Interviewer: How does a small helical binder cover exposed hydrocarbon and aromatic side chains while satisfying the charges and backbone groups around them? That is the problem at this site on a diguanylate cyclase from Gammaproteobacteria.

The target sequence: MIVVFFDFAINKQIINAKHYHQPLSIILIDIDYFKLFNDNLGHVKGDMCLKSVATTIQNSLLRSSDTVSRYGGEEFVVLLPNTDNQGARCVAHRIQQNVASLAITHPNSDISQTVTVSQGIATLKANQLPSQLIDVADSYLYKAKELGRNQYYGT

The starting minibinder: MSEEFLREVAEIFENPPDKSPAALKKRLQQFALLQSDLTKEEQELLNRIFMILERMEEEEEAQ

In silico complex, binder last:
Amino acid sequence: MIVVFFDFAINKQIINAKHYHQPLSIILIDIDYFKLFNDNLGHVKGDMCLKSVATTIQNSLLRSSDTVSRYGGEEFVVLLPNTDNQGARCVAHRIQQNVASLAITHPNSDISQTVTVSQGIATLKANQLPSQLIDVADSYLYKAKELGRNQYYGT
Amino acid sequence: MSEEFLREVAEIFENPPDKSPAALKKRLQQFALLQSDLTKEEQELLNRIFMILERMEEEEEAQ
């Protein structure tokens, strides 16, 4: 798993959020049916898709403090300091719209003719550890997929 | 660790438009975001550089 910077960043931001009494949110993002994309279009096109989606997520983040990192081969994590659940949902919605605007053809997706993402949103609760916050976001990402993909989920 | 990887990392620091630790951190994060296959050694290098930039940023904020 490629977790360059994220483990440090989330620990720092949880400490800062608790110290300054500020909200903190994360979004886990997964490209829908990406294994199928690679299996049928090849790794070169898969890598181009990943780069396009990654750049689009980055360009959807409006504050300099917001970051996106790779969380796995086809997963991304967005770190949103000083952002409550409502704000994080706004960011997730913008990401969804901007990925849709890429209009990258995905002929083997069961849900769309173009590449889509599913997103799980978690907002820090009192006394949560970084792993607990990530586990919540992962649960909500799973829920977004279970509900039909191409959506965000998180309360 | 490949010579090309080292060259690309070095380019981040050669003539950056903004030399602040915060800006260099962001450029390094963007570089890492776009890499498909980082070796464990490459990942460790990027994390070490990131930590140095974090310390520099903290020192600037403390002054």

Designer: Every structure and effect on binding here comes from computation, not experiment. Each candidate makes swaps in the binder and is compared with the reference, the best design so far.

Interviewer: Begin with lysine in place of Gln43, which touches target Val4, and tyrosine in place of Phe50, which lies against target Phe5 and Phe8.

Designer: The modelled interface improves, making this the reference. Tyr50 keeps both aromatic partners, while Lys43 reaches target Ile2 as well as Val4. Wider hydrophobic coverage may help, though neither swap is tested alone.

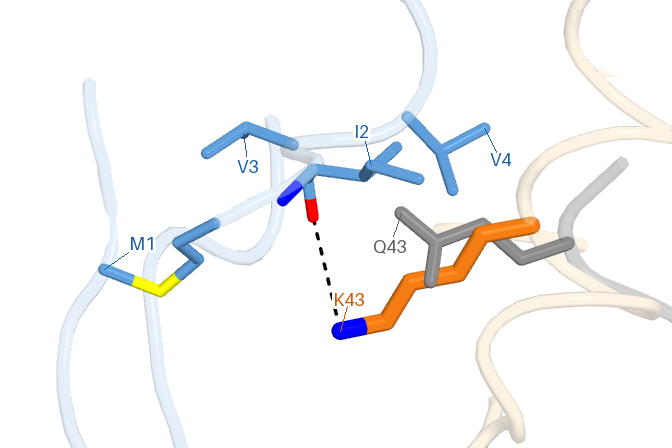
Lysine (orange) in place of Gln43 (gray), with target Ile2 and Val4 (blue). The close-ups each come from a single predicted structure, whose polar contacts are dashed; the description keeps to bonds found in a majority of the models.

Interviewer: What about glutamate in place of Gln29 and valine in place of Ala32? Gln29 touches target Phe5 and hydrogen-bonds to the target's Val68 backbone; Ala32 touches target Val4.

Designer: Predicted affinity is lower. Val32 adds contact with target Phe5, but the backbone bond disappears, perhaps because glutamate lacks glutamine's hydrogen-bond donor.

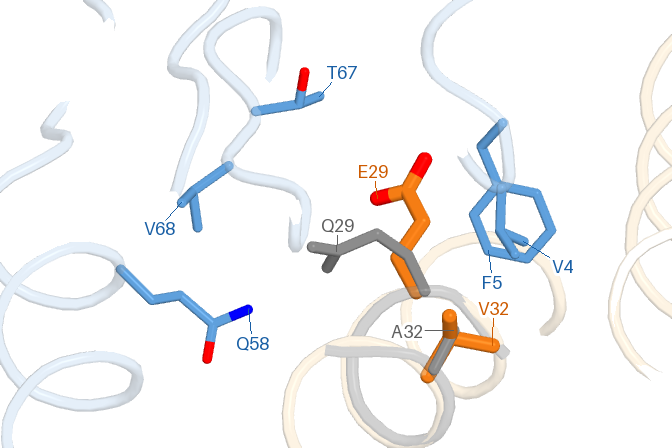
Glutamate in place of Gln29 and valine in place of Ala32, with target Val4, Phe5 and Val68.

Interviewer: Lys43 covers target Ile2 and Val4, and Leu46 also meets Val4. Suppose we put leucine in place of Lys43 and serine in place of Leu46?

Designer: That comes out far behind in the prediction, with no reliable placement of the binder. Small, polar serine plausibly leaves a hydrophobic patch uncovered, but there are no contacts to confirm it.

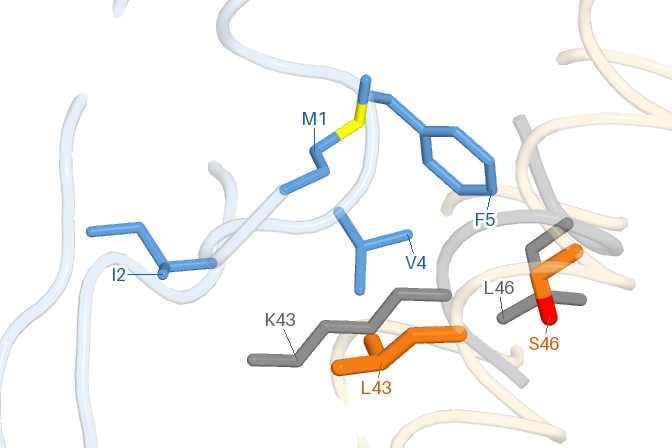
Leucine in place of Lys43 and serine in place of Leu46, with target Ile2, Val4 and Phe5.

Interviewer: And asparagine in place of Ser36, a loop residue grazing target Asp47 and Arg70, with glutamate in place of Tyr50, the partner of both target phenylalanines?

Designer: It is expected to be a much weaker binder. Asn36 hydrogen-bonds to both its neighbours, but Glu50 loses target Phe8. Trading an aromatic ring for a charge probably costs more than those bonds repay.

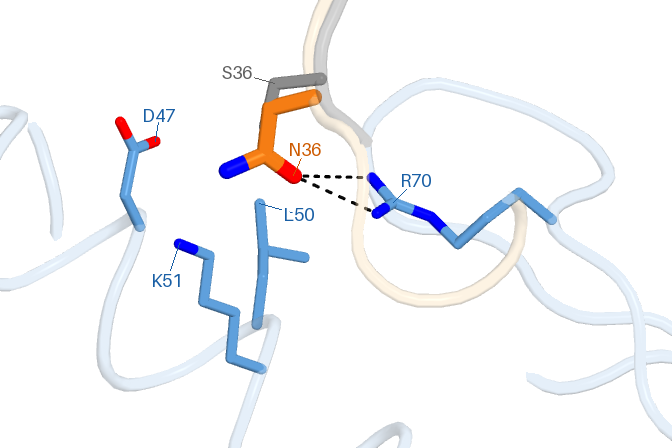
Asparagine in place of Ser36, with target Asp47 and Arg70.

Interviewer: Consider arginine in place of Lys43, over target Ile2 and Val4, and serine in place of Asn47, which bonds to the target's Phe5 backbone and touches its Phe8.

Designer: The pair is computed to be unfavorable. Arg43 trades target Ile2 for Met1, and Ser47 bonds to the target's Val4 backbone instead. Binder Lys40 and Glu44 also leave Ile2, so uncovering it may matter.

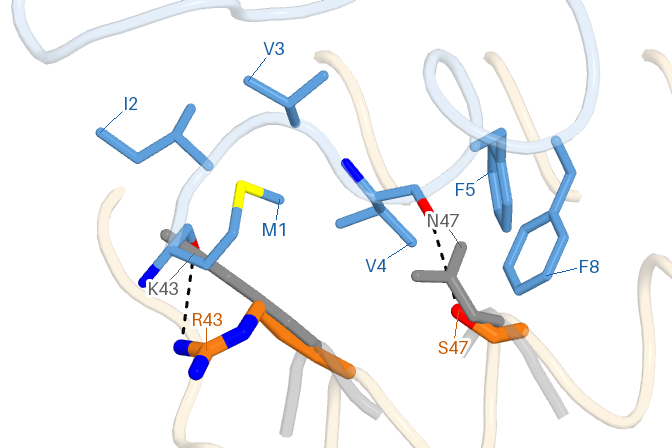
Serine in place of Asn47 and arginine in place of Lys43, with target Met1, Ile2, Val4 and Phe5.

Interviewer: Glu54 forms a salt bridge with target Lys12, which Glu58 only brushes. What happens with alanine in place of Glu54 and leucine in place of Glu58?

Designer: The modelled interface deteriorates. Neither new residue holds a contact, suggesting that this lysine needs a charged partner.

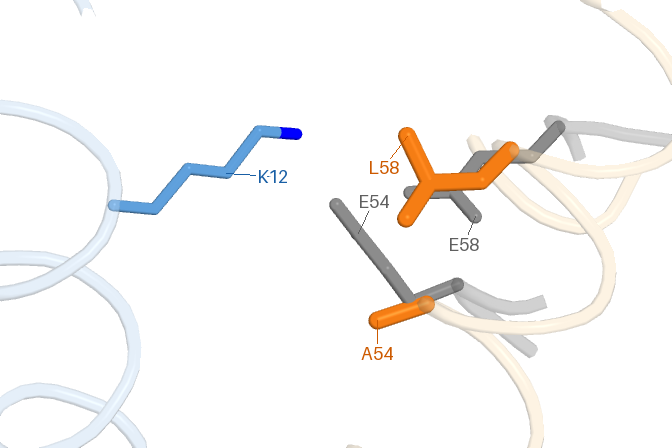
Alanine in place of Glu54 and leucine in place of Glu58, with target Lys12.

Interviewer: Leu33 nestles among target Ala54, Val68, Ser69 and Phe76, with a backbone bond to target Arg70. How about tyrosine in place of Leu33, plus valine in place of Tyr50 at the phenylalanine pair?

Designer: Predicted affinity is far lower, and no trustworthy complex emerges. Tyrosine might crowd the pocket, or valine might be too short to cover the rings.

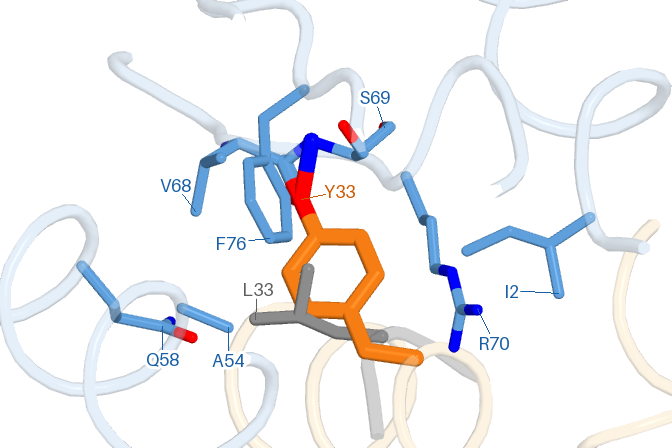
Tyrosine in place of Leu33, with target Ala54, Val68 and Phe76.

Interviewer: In that same pocket, take phenylalanine in place of Leu33, with arginine in place of Gln35, which also makes a backbone bond to target Arg70.

Designer: This is computed to be strongly unfavorable. Phe33 keeps the pocket contacts and adds target Gln58, while Arg35 loses its bond. Repulsion between arginines or the ring's bulk could be responsible.

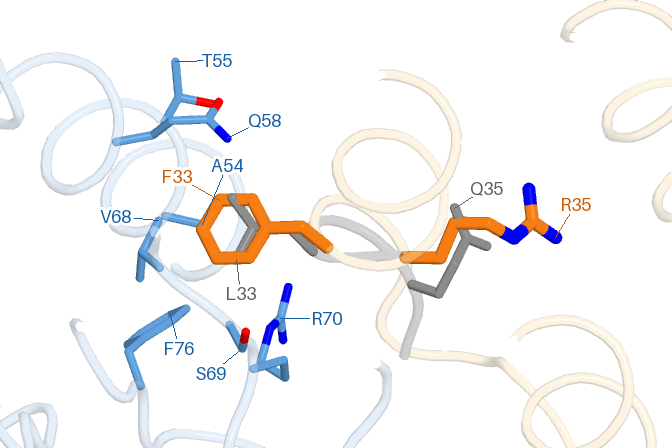
Phenylalanine in place of Leu33 and arginine in place of Gln35, with target Gln58, Arg70 and Phe76.

Interviewer: Back at target Lys12, what of aspartate in place of both the bridging Glu54 and the glancing Glu58?

Designer: This candidate is expected to be a stronger binder and becomes the reference. Both aspartates form salt bridges with Lys12, and Asp54 also rests against target Phe8. Shorter side chains seem to position the same charge better.

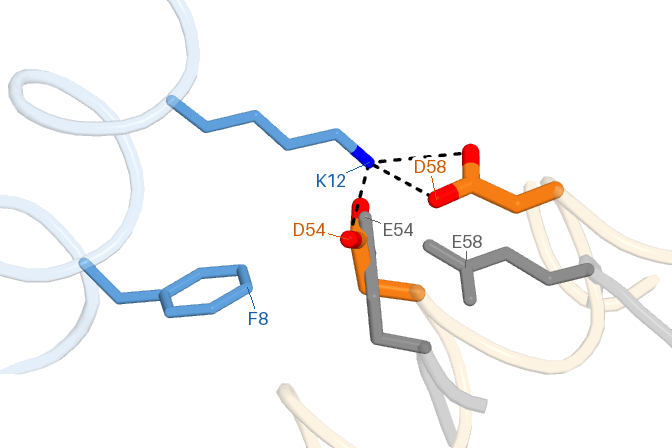
Aspartate in place of Glu54 and Glu58, with target Phe8 and Lys12.

Interviewer: Now take histidine in place of Ala22, glutamate in place of Gln29 and aspartate in place of Glu41. Only Gln29 has a steady partner, target Phe5.

Designer: The trio comes out ahead in the prediction and is carried forward. His22 hydrogen-bonds to target Ser64, Glu29 adds target Thr67, and Asp41 stays clear. Binder Lys26 also gains a bond to the Ser64 backbone, so anchoring that loop may help. Glu29 appears in an earlier losing pair, but here it comes without Val32 and has no bond to target Val68 to forfeit.

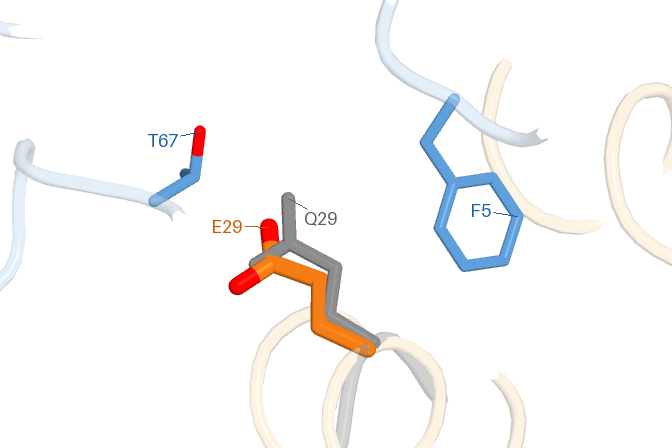
Glutamate in place of Gln29, with target Phe5 and Thr67.

Interviewer: And alanine in place of Glu3 with isoleucine in place of Leu24? Neither original steadily touches the target.

Designer: Predicted affinity is essentially unchanged, so the reference stays. Both positions remain off the interface. His22 loses its bond to target Ser64, suggesting that this bond alone is not decisive.

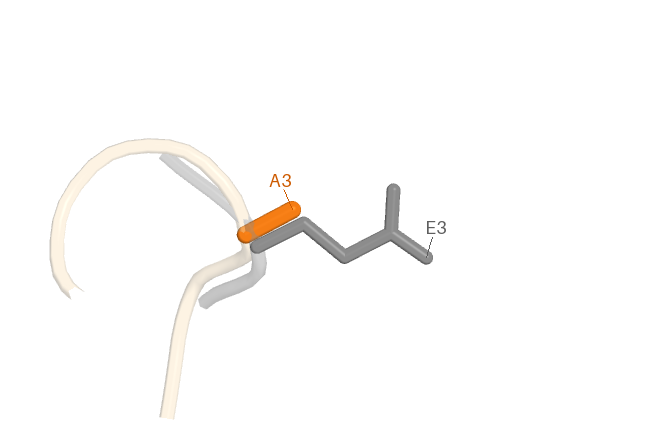
Alanine in place of Glu3, with no target residue nearby.

Interviewer: What about alanine in place of His22, the partner of target Ser64, and histidine in place of Tyr50, against target Phe5 and Phe8?

Designer: The modelled interface deteriorates sharply. Ala22 lets go of Ser64, and His50 retains only Phe5. The smaller, more polar ring probably covers the patch poorly, although both swaps may contribute.

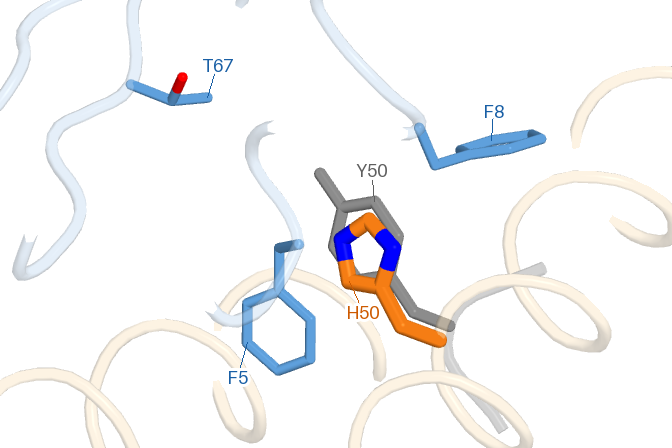
Histidine in place of Tyr50, with target Phe5 and Phe8.

Interviewer: Lys26 bonds to the target backbone at Ser64 and Asp66; Leu46 covers target Val4 and Phe5. How do arginine in place of Lys26 and alanine in place of Leu46 fare?

Designer: They come out behind in the prediction. Arg26 keeps only the Ser64 bond and Ala46 only the Phe5 contact, so either loss could explain it.

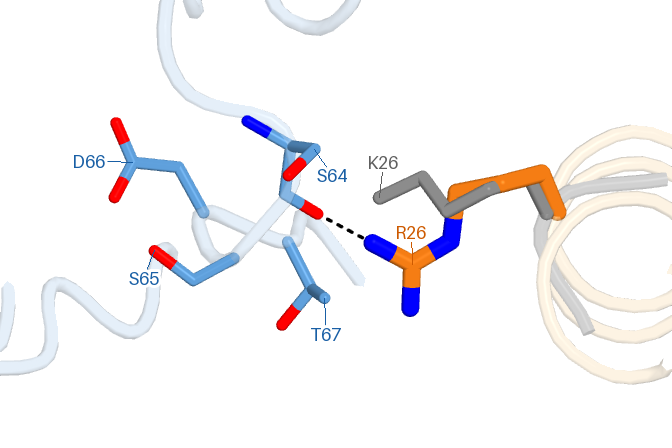
Arginine in place of Lys26, with target Ser64 and Asp66.

Interviewer: Then methionine in place of Leu34, against target Lys51, and tryptophan in place of Tyr50, on the phenylalanine pair?

Designer: That is expected to be a weaker binder. Met34 keeps its partner, but Trp50 exchanges target Phe8 for Ala9. A larger ring apparently does not guarantee better coverage.

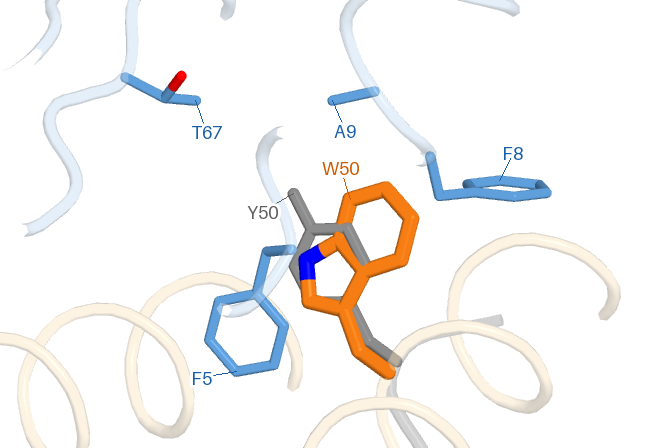
Tryptophan in place of Tyr50, with target Phe5, Phe8 and Ala9.

Interviewer: What of alanine in place of both Glu3 and the loop residue Pro17, neither with a lasting target contact?

Designer: The candidate comes out about level in the prediction and is not kept. Neither alanine engages the target, which likely explains it.

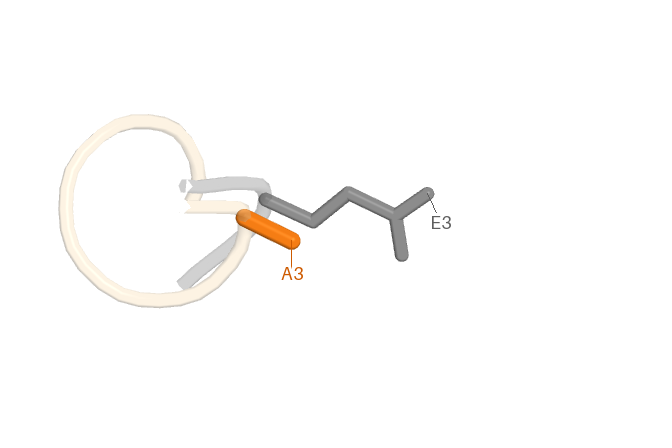
Alanine in place of Glu3, with no target residue close enough to show.

Interviewer: Suppose we have leucine in place of Ala32, which touches target Phe5, and arginine in place of Leu46, over target Val4 and Phe5?

Designer: Predicted affinity is much lower, and the binder's position becomes uncertain. Added bulk and charge may both disrupt this hydrophobic patch.

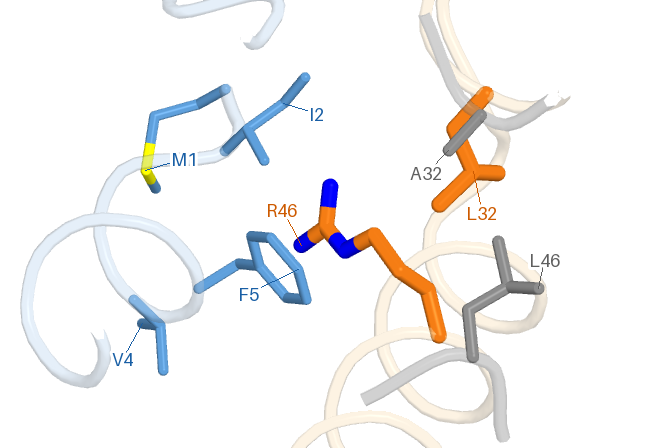
Arginine in place of Leu46 and leucine in place of Ala32, with target Val4 and Phe5.

Interviewer: And aspartate in place of Glu29, against target Phe5 and Thr67, with tyrosine in place of Ala32, also against Phe5?

Designer: These are computed to be highly unfavorable, leaving no dependable complex to inspect. Every candidate that enlarges Ala32 falls behind, which suggests limited room, though each carries another swap.

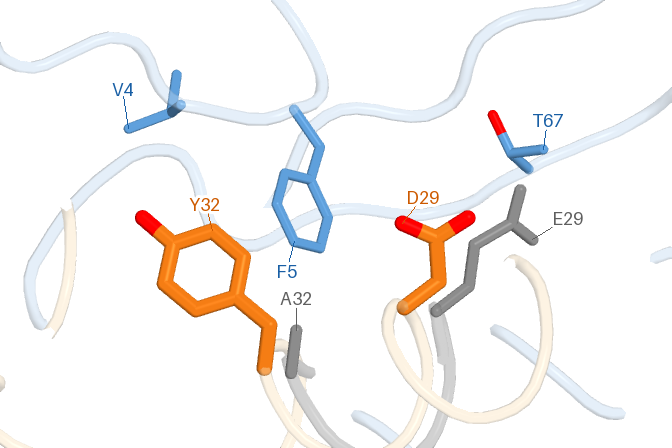
Tyrosine in place of Ala32 and aspartate in place of Glu29, with target Val4, Phe5 and Thr67.

Interviewer: Which design is best overall?

Designer: The one carrying His22, Glu29, Asp41, Lys43, Tyr50, Asp54 and Asp58. Its interface is modelled with confidence, and its predicted affinity is far higher than the starting design's.

Its sequence: MSEEFLREVAEIFENPPDKSPHALKKRLEQFALLQSDLTKDEKELLNRIYMILDRMEDEEEAQ

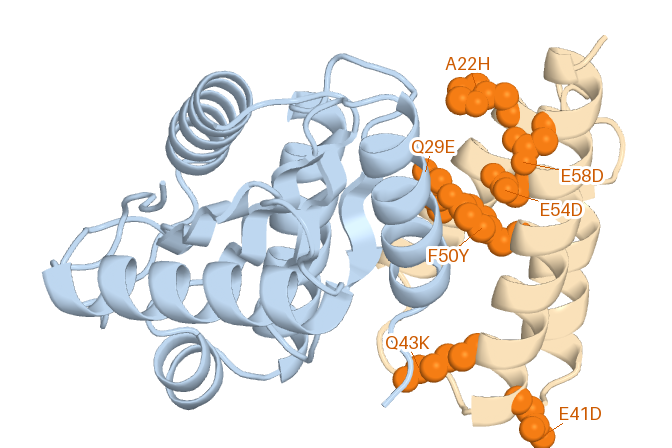
The final complex, with the target pale blue, the binder pale orange and the changed side chains as orange spheres.

Interviewer: So what does this target want from a binder?

Designer: The predictions favor a closely fitted hydrophobic centre. On the binder, that means Leu33 in the pocket by target Val68 and Phe76, Leu46 over target Val4 and Phe5, a small residue at 32, and a ring like Tyr50 spanning target Phe5 and Phe8.

Around it, they favor Lys43 across target Ile2 and Val4, short acids at 54 and 58 facing target Lys12, and hydrogen bonds from Lys26, Gln35 and Asn47 to the target's Ser64 loop, Arg70 and Phe5 backbone respectively.

They disfavor extra bulk at 32 or 33, small or charged residues at 46, replacements at 50 that abandon target Phe8, and removal of the acids. Because the swaps come in groups, each single-position preference remains an inference.